# Side-chain substitutions in a nanobody directed at the protease Prp

The target is Prp, a ribosomal processing cysteine protease from Aminomonas paucivorans, and the binder is a 113-residue nanobody.

Target sequence: MTSVRLFLEAGELVGLEAQGHAGFAPRGRDIVCAAVSVLVQTLELGMEDVIREPSLRIQCDPRKALRRVIWKRSDDPRVTALGETIRLALKAVAEAHPKQVCIVEVERDEANS

Starting binder: DVQLQASGGGSVQAGGSLRLSCVASQNVIDGFTVGWYRQVPGSQRERVALILFDIPNYAGSVEGRFTISRDNAKNSIYLQMNNLKPEDSAVYYCRANADFLYWGQGTQVTVSS

Predicted complex (target, then binder):
Amino acid sequence: MTSVRLFLEAGELVGLEAQGHAGFAPRGRDIVCAAVSVLVQTLELGMEDVIREPSLRIQCDPRKALRRVIWKRSDDPRVTALGETIRLALKAVAEAHPKQVCIVEVERDEANS
Amino acid sequence: DVQLQASGGGSVQAGGSLRLSCVASQNVIDGFTVGWYRQVPGSQRERVALILFDIPNYAGSVEGRFTISRDNAKNSIYLQMNNLKPEDSAVYYCRANADFLYWGQGTQVTVSS
């Protein structure tokens, strides 16, 4: 089971957290695990090397098999487009393979939290 | 405990060539996103070359002059640098994006006119 938490602020993706090894490498894994890994790495590539988002943080804890990719909410339409694309793709993989991938969306605090 | 050891730097005249090597103590190379970054004092570290999904990509400033390669049997990546220019002078770092972000210790490249 691979678990992915999608972090949202006002419906906009501001990060994710992958638990399990699916967020690390696509080779040597089943096809579903590889698909999640590719999507997470594509998000990282876009944010780090193409957009160069200065608030980007990639945090890893190998002992917990945990990778977190987070950024501050941005008015940059490239960030919004990339984030929505990866969110939709990850949700599609989880919908097709619910026994192998679990996705939870976590909304940031609201006034009535 | 994963270590990356970068080597092969040195001083060379403009137009010359150098080959950098980076050896990993375990397999964080085969199937992972790996590459080279460089840093000039007072500047942010910048991407030079990556292997992503087994496909190399390059910063525009080095395209056509540098070649990244990988030897999975030796847990190694390489950067062949041809037609070197003074603006290529920097500390070069290898990185493996695996279960953790692993950085090599830098190797200095100095190109004199």

The site spans a helical surface including target V38, Q41, E44, L45, E48 and D49, strand residues I58, C60 and R67, and neighbouring loops. Numbering is sequential along each chain and follows no antibody scheme.

All structures and changes in binding come from computation, not experiment. Each trial modifies the reference, meaning the best design so far.

## Trial 1: F32M and N97L

Once F32M and N97L are made, the binder is predicted to grip the target more loosely than the reference does. In the reference, CDR1 residue F32 rests against target A25, and CDR3 residue N97 hydrogen-bonds to target E44 and R67. Leucine's side chain cannot form such bonds, a plausible cost, but the variant's pose is uncertain and the substitutions cannot be separated.

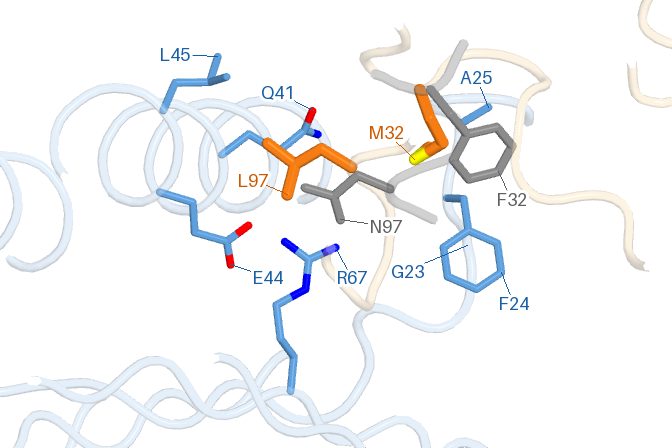
F32M and N97L near target A25, E44 and R67, with old side chains gray, new ones orange and target residues blue. These views use one predicted model apiece and draw its polar contacts as dashes; the text follows the consensus of the predictions, so the two can differ.

## Trial 2: R95P

With R95P, predicted binding weakens. Binder R95, in CDR3, forms a salt bridge with target E48. Proline has no charge and restricts the backbone; either could matter, as no reliable pose emerges.

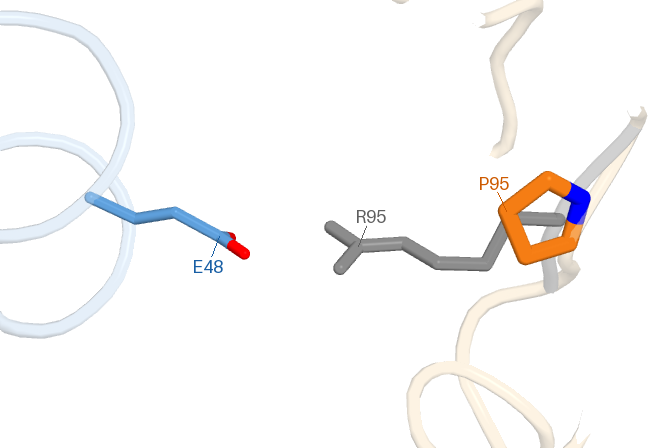
R95P near target E48, laid onto the earlier design's pose.

## Trial 3: D99E

The model suggests that D99E leaves affinity about where it was. Binder D99, in CDR3, lies against target F24. Glutamate keeps the charge and adds one carbon, but its placement is unresolved, and the reference stands.

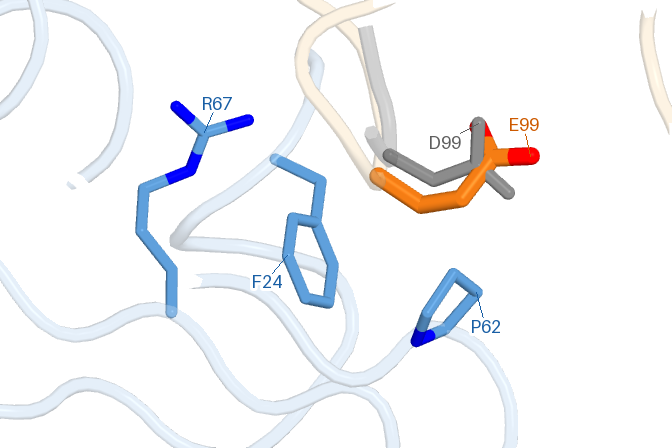
D99E with target F24, P62 and R67.

## Trial 4: F100A

Once F100A is made, the binder is expected to hold the target far more tightly. The CDR3 phenylalanine contacts target C60 and P62; alanine retains C60, while binder D99 now reaches P62. Removing the ring may let the loop settle more comfortably against this surface. This variant becomes the reference.

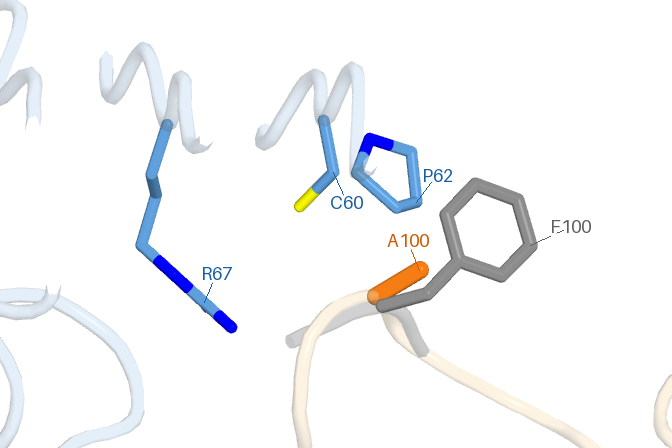
F100A with target C60, P62 and R67.

## Trial 5: D54V

With D54V, computed binding weakens. Binder D54, in CDR2, forms a salt bridge with target R27, whereas valine makes no lasting contact. Binder D30 also loses its bridge to R27, and binder A100 leaves target C60. These losses apparently outweigh the relief of separating binder R70 from the like-charged R27.

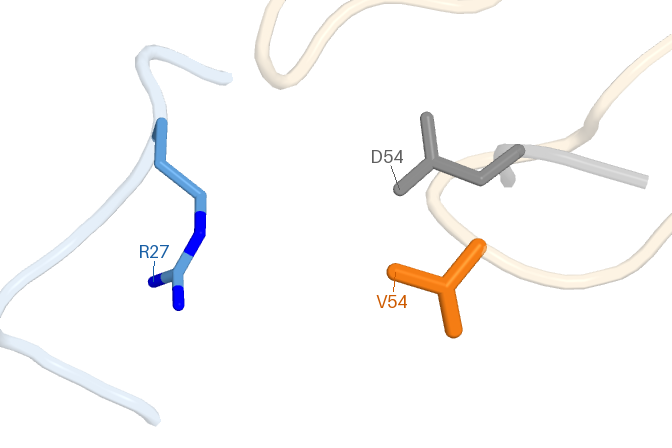
D54V beside target R27.

## Trial 6: A98E

The model suggests that A98E leaves affinity far lower than before. Binder A98, in CDR3, hydrogen-bonds through its backbone to target R67. Glutamate might crowd that close approach or be repelled by nearby target E44, although the pose is too uncertain to tell.

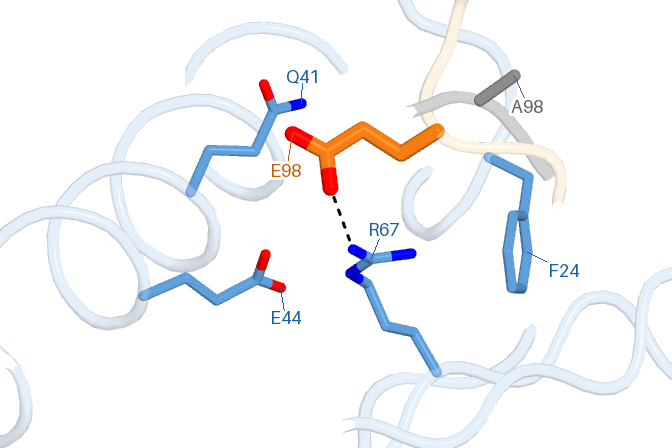
A98E with target Q41, E44 and R67.

## Trial 7: F53Y and L101F

Once F53Y and L101F are made, the predicted grip is far looser. In CDR2, tyrosine adds target A25 and A34 to the existing V38 contact; in CDR3, phenylalanine adds target E48 to I58. However, the pose shifts. Binder L52 gains target Q41, but binder R47, D99 and A100 lose target D49, P62 and C60, respectively. The larger side chains may gain local contact at the expense of overall fit.

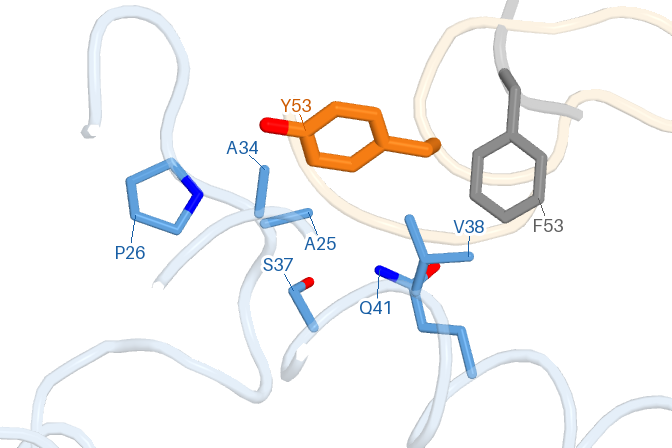
F53Y with target A25, A34 and V38.

## Trial 8: T33S and L52I

With T33S and L52I, predicted binding improves. In CDR1, serine gives up threonine's hydrogen bond to target Q41; in CDR2, isoleucine keeps leucine's hydrophobic contact with target L45. Binder F32 now meets Q41, and binder A100 gains target P62. Better packing elsewhere may explain the gain, which neither substitution can claim alone. Both enter the reference.

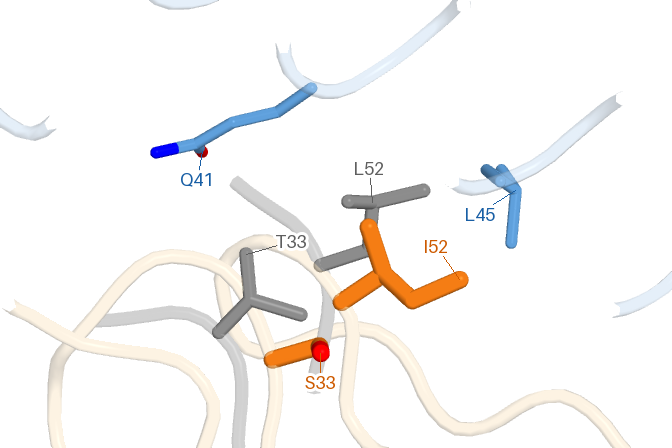
T33S and L52I with target Q41 and L45.

## Trial 9: L50P and L101F

The model suggests that L50P and L101F leave affinity much lower. In the reference, CDR2 residue L50 only grazes target D49, and binder L101 sits against target I58. Proline could distort the binder's strand and phenylalanine could crowd I58, but no dependable pose distinguishes these possibilities.

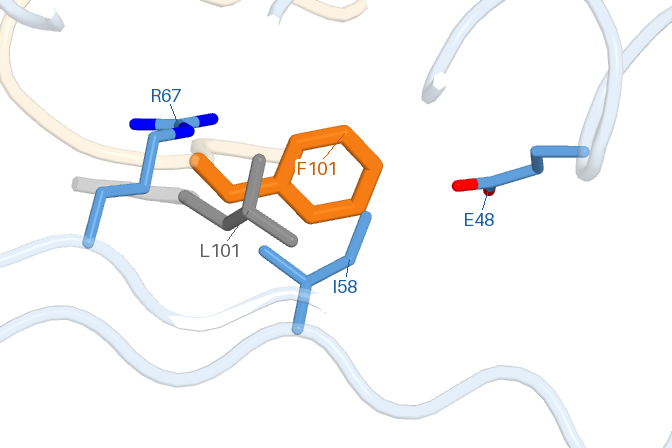
L101F with target E48, I58 and R67.

## Trial 10: N97H and A100V

Once N97H and A100V are made, the binder is predicted to hold on far more loosely. Binder N97 hydrogen-bonds to target E44 and R67, and binder A100 fits against target C60 and P62. Both replacements are bulkier and may disturb this close CDR3 fit, though their contacts remain undetermined.

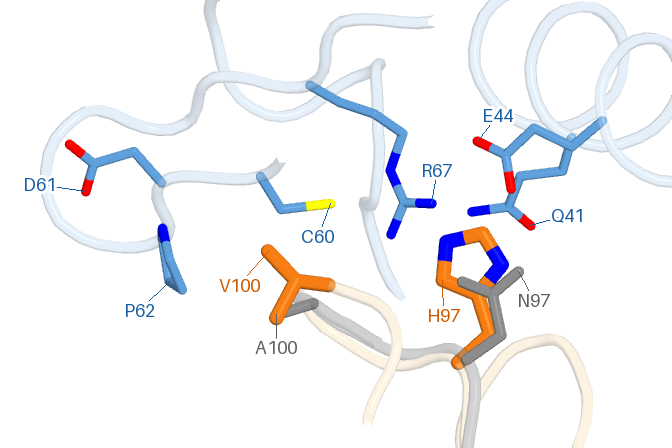
N97H and A100V near target E44, C60, P62 and R67, laid onto the earlier design's pose.

## Trial 11: L50F and F53Y

With L50F and F53Y, modelled binding weakens sharply. Binder position 50 loses its slight contact with target D49, and position 53 trades packing against target V38 for a hydrogen bond to target Q41. In the framework, binder R47 gains a salt bridge to D49, but binder Y37 loses its hydrogen bond and packing there, and binder Q44 loses its backbone bond to target R52. The new polar contacts seem not to compensate.

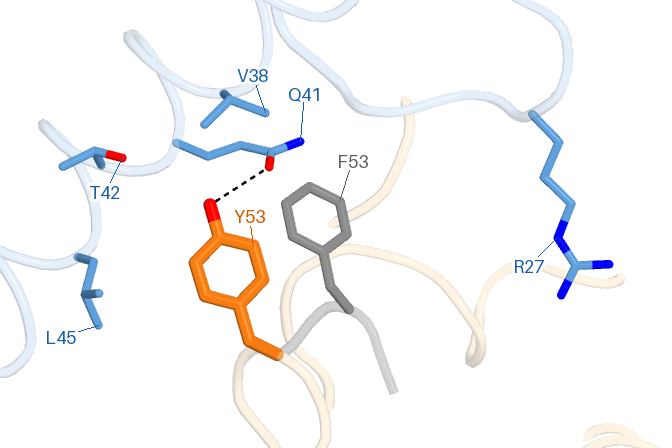
F53Y with target V38, Q41 and L45.

## Trial 12: R95W

The model suggests that R95W leaves affinity far below that of the reference. Tryptophan cannot replace binder R95's salt bridge to target E48, and the pose is unresolved. Proline and tryptophan differ greatly in shape, so their shared lack of positive charge is a likely cause.

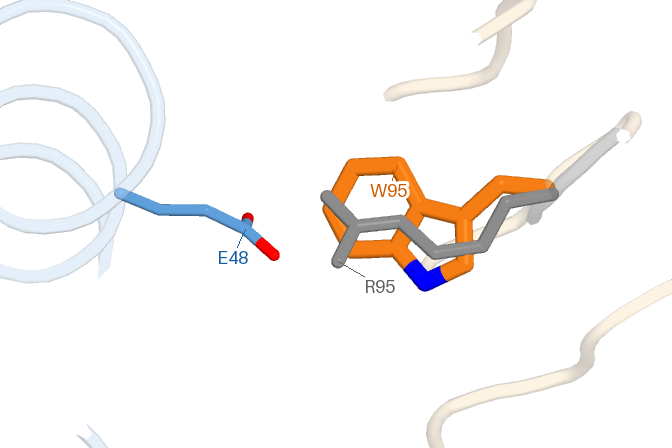
R95W near target E48, laid onto the earlier design's pose.

## Trial 13: I55F

Once I55F is made, the binder is expected to grip about as tightly as the reference does. Neither side chain at this CDR2 position makes sustained contact with the target, which probably explains the indifference. I55 is retained.

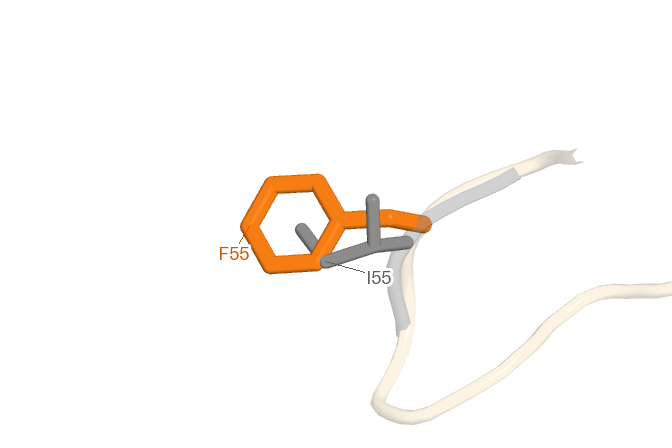
I55F, with no target residue close enough to be drawn.

## Trial 14: F32I and A100D

With F32I and A100D, predicted binding falls steeply. Binder position 32 still meets target Q41, and position 100 still meets target C60 and P62; binder Q44 merely changes how it hydrogen-bonds to target R52. These contacts do not explain the loss. Placing a charge against the largely nonpolar C60 and P62 may be costly, as may losing the aromatic ring.

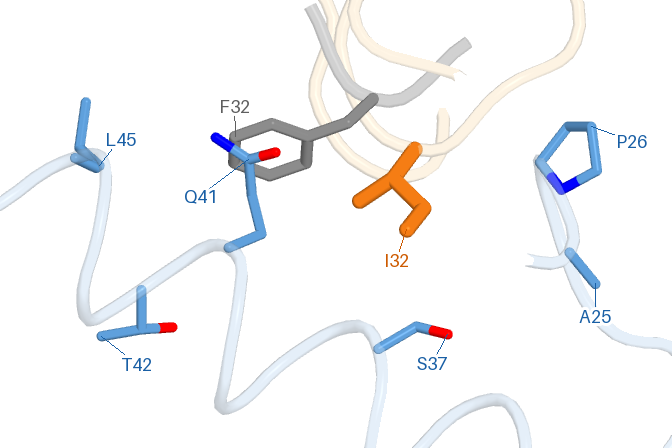
F32I with target Q41, T42 and L45.

## Trial 15: D54T and L101I

The model suggests that D54T and L101I leave affinity essentially unchanged. Unlike in trial 5, binder D54 has no persistent target contact in this reference, and threonine adds none. Isoleucine preserves binder L101's hydrophobic contact with target I58. Neither substitution is kept.

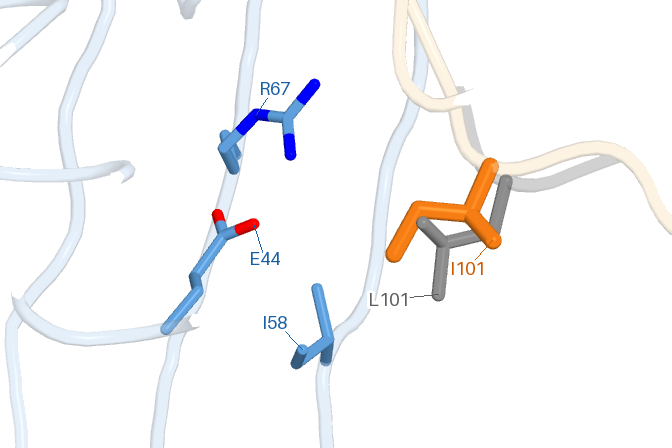
L101I with target E44, I58 and R67.

## Trial 16: F53L and D54G

Once F53L and D54G are made, the predicted grip tightens. Binder position 53 moves from target V38 to F24, while position 54 stays out of contact. Binder F32 gains target L45, and both binder N97 and the A98 backbone gain hydrogen bonds to target Q41. A smaller, more flexible CDR2 may let the other loops seat better, though the individual contributions are unknown. The pair is carried forward.

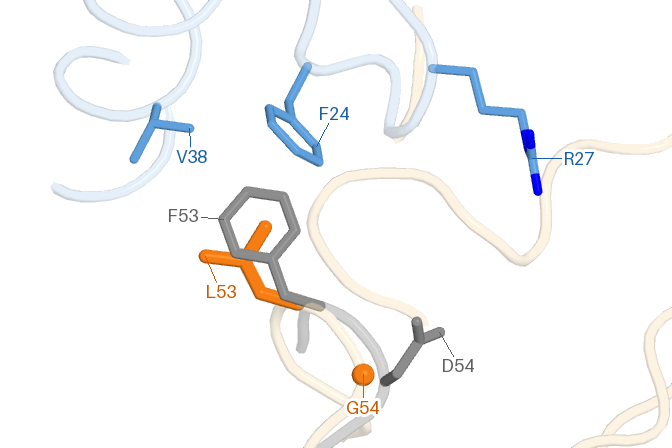
F53L and D54G with target F24, R27 and V38.

## Trial 17: F32T and A100D

With F32T and A100D, computed binding weakens greatly. In the reference, binder F32 covers target Q41 and L45, and binder A100 contacts target C60 and P62. Both replacements bring polar groups to packing sites, a possible penalty, but the variant cannot be placed with confidence.

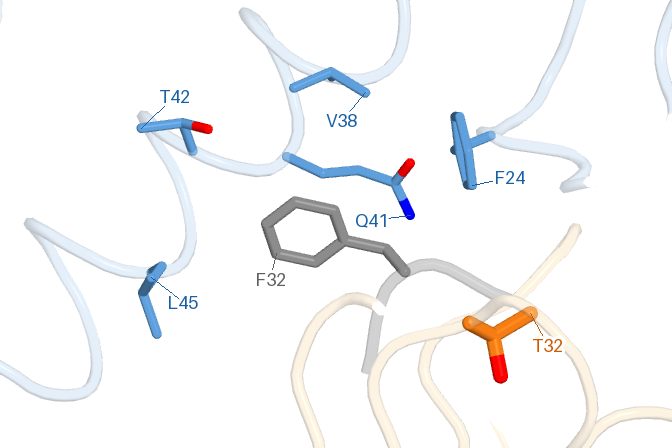
F32T near target Q41 and L45, laid onto the earlier design's pose.

## Trial 18: F32W and L101S

The model suggests that F32W and L101S leave affinity much lower than before. Tryptophan keeps target Q41 but exchanges L45 for V38, and serine leaves target I58, only brushing C60 and R67. Binder R95 gains a salt bridge to target E44. However, binder Q44 and L53 lose their packing against target R52 and F24, and binder A98 loses its bond to Q41. This widespread loss of fit may explain the result.

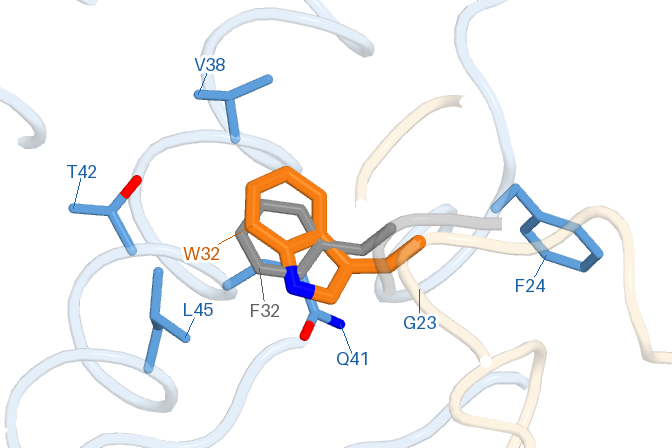
F32W with target V38, Q41 and L45.

## The resulting design

The best design is that of trial 16, carrying T33S, L52I, F53L, D54G and F100A. It is predicted to bind far better than the starting nanobody, with a confidently modelled interface.

Final binder: DVQLQASGGGSVQAGGSLRLSCVASQNVIDGFSVGWYRQVPGSQRERVALIILGIPNYAGSVEGRFTISRDNAKNSIYLQMNNLKPEDSAVYYCRANADALYWGQGTQVTVSS

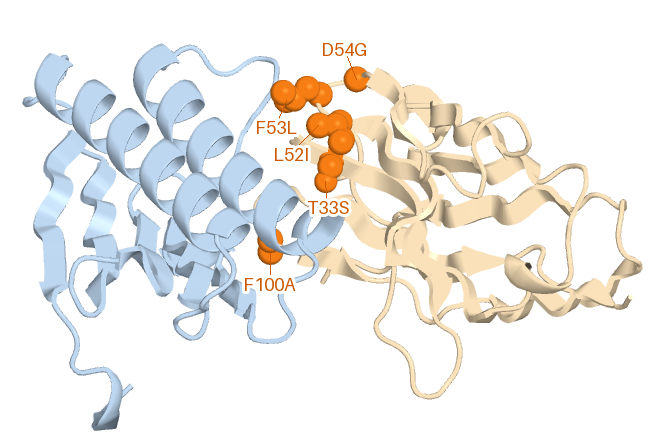
The final complex, with the target pale blue, the binder pale orange and side chains that differ from the start as orange spheres.

## What the target favors

The predictions favor a CDR3 that combines polar anchors with compact packing. Binder R95 supplies a positive charge for target E48. Binder N97 hydrogen-bonds to target Q41, E44 and R67, and the backbone of a small A98 bonds to Q41 and R67. Alanine at binder position 100 suits target C60 and P62, and is the only gain isolated to one substitution. Leucine or isoleucine at position 101 suits target I58.

Outside CDR3, the favored design sets hydrophobic binder F32 against target Q41 and L45, binder I52 against L45, and binder L53 against target F24. In the framework, binder Y37 and R47 engage target D49, while binder Q44 and R45 hydrogen-bond to target R52. Binder position 55 appears tolerant, as does position 54 once it no longer pairs with target R27.

The predictions argue against removing the charge at binder position 95, or placing glutamate at 98 or phenylalanine at 100. They also disfavor, on evidence from paired substitutions only, replacing binder F32, L50 or N97, or introducing tyrosine at 53, valine or aspartate at 100, or phenylalanine or serine at 101. Overall, they favor side chains that let the loops and framework fit together over larger ones that add only local contact.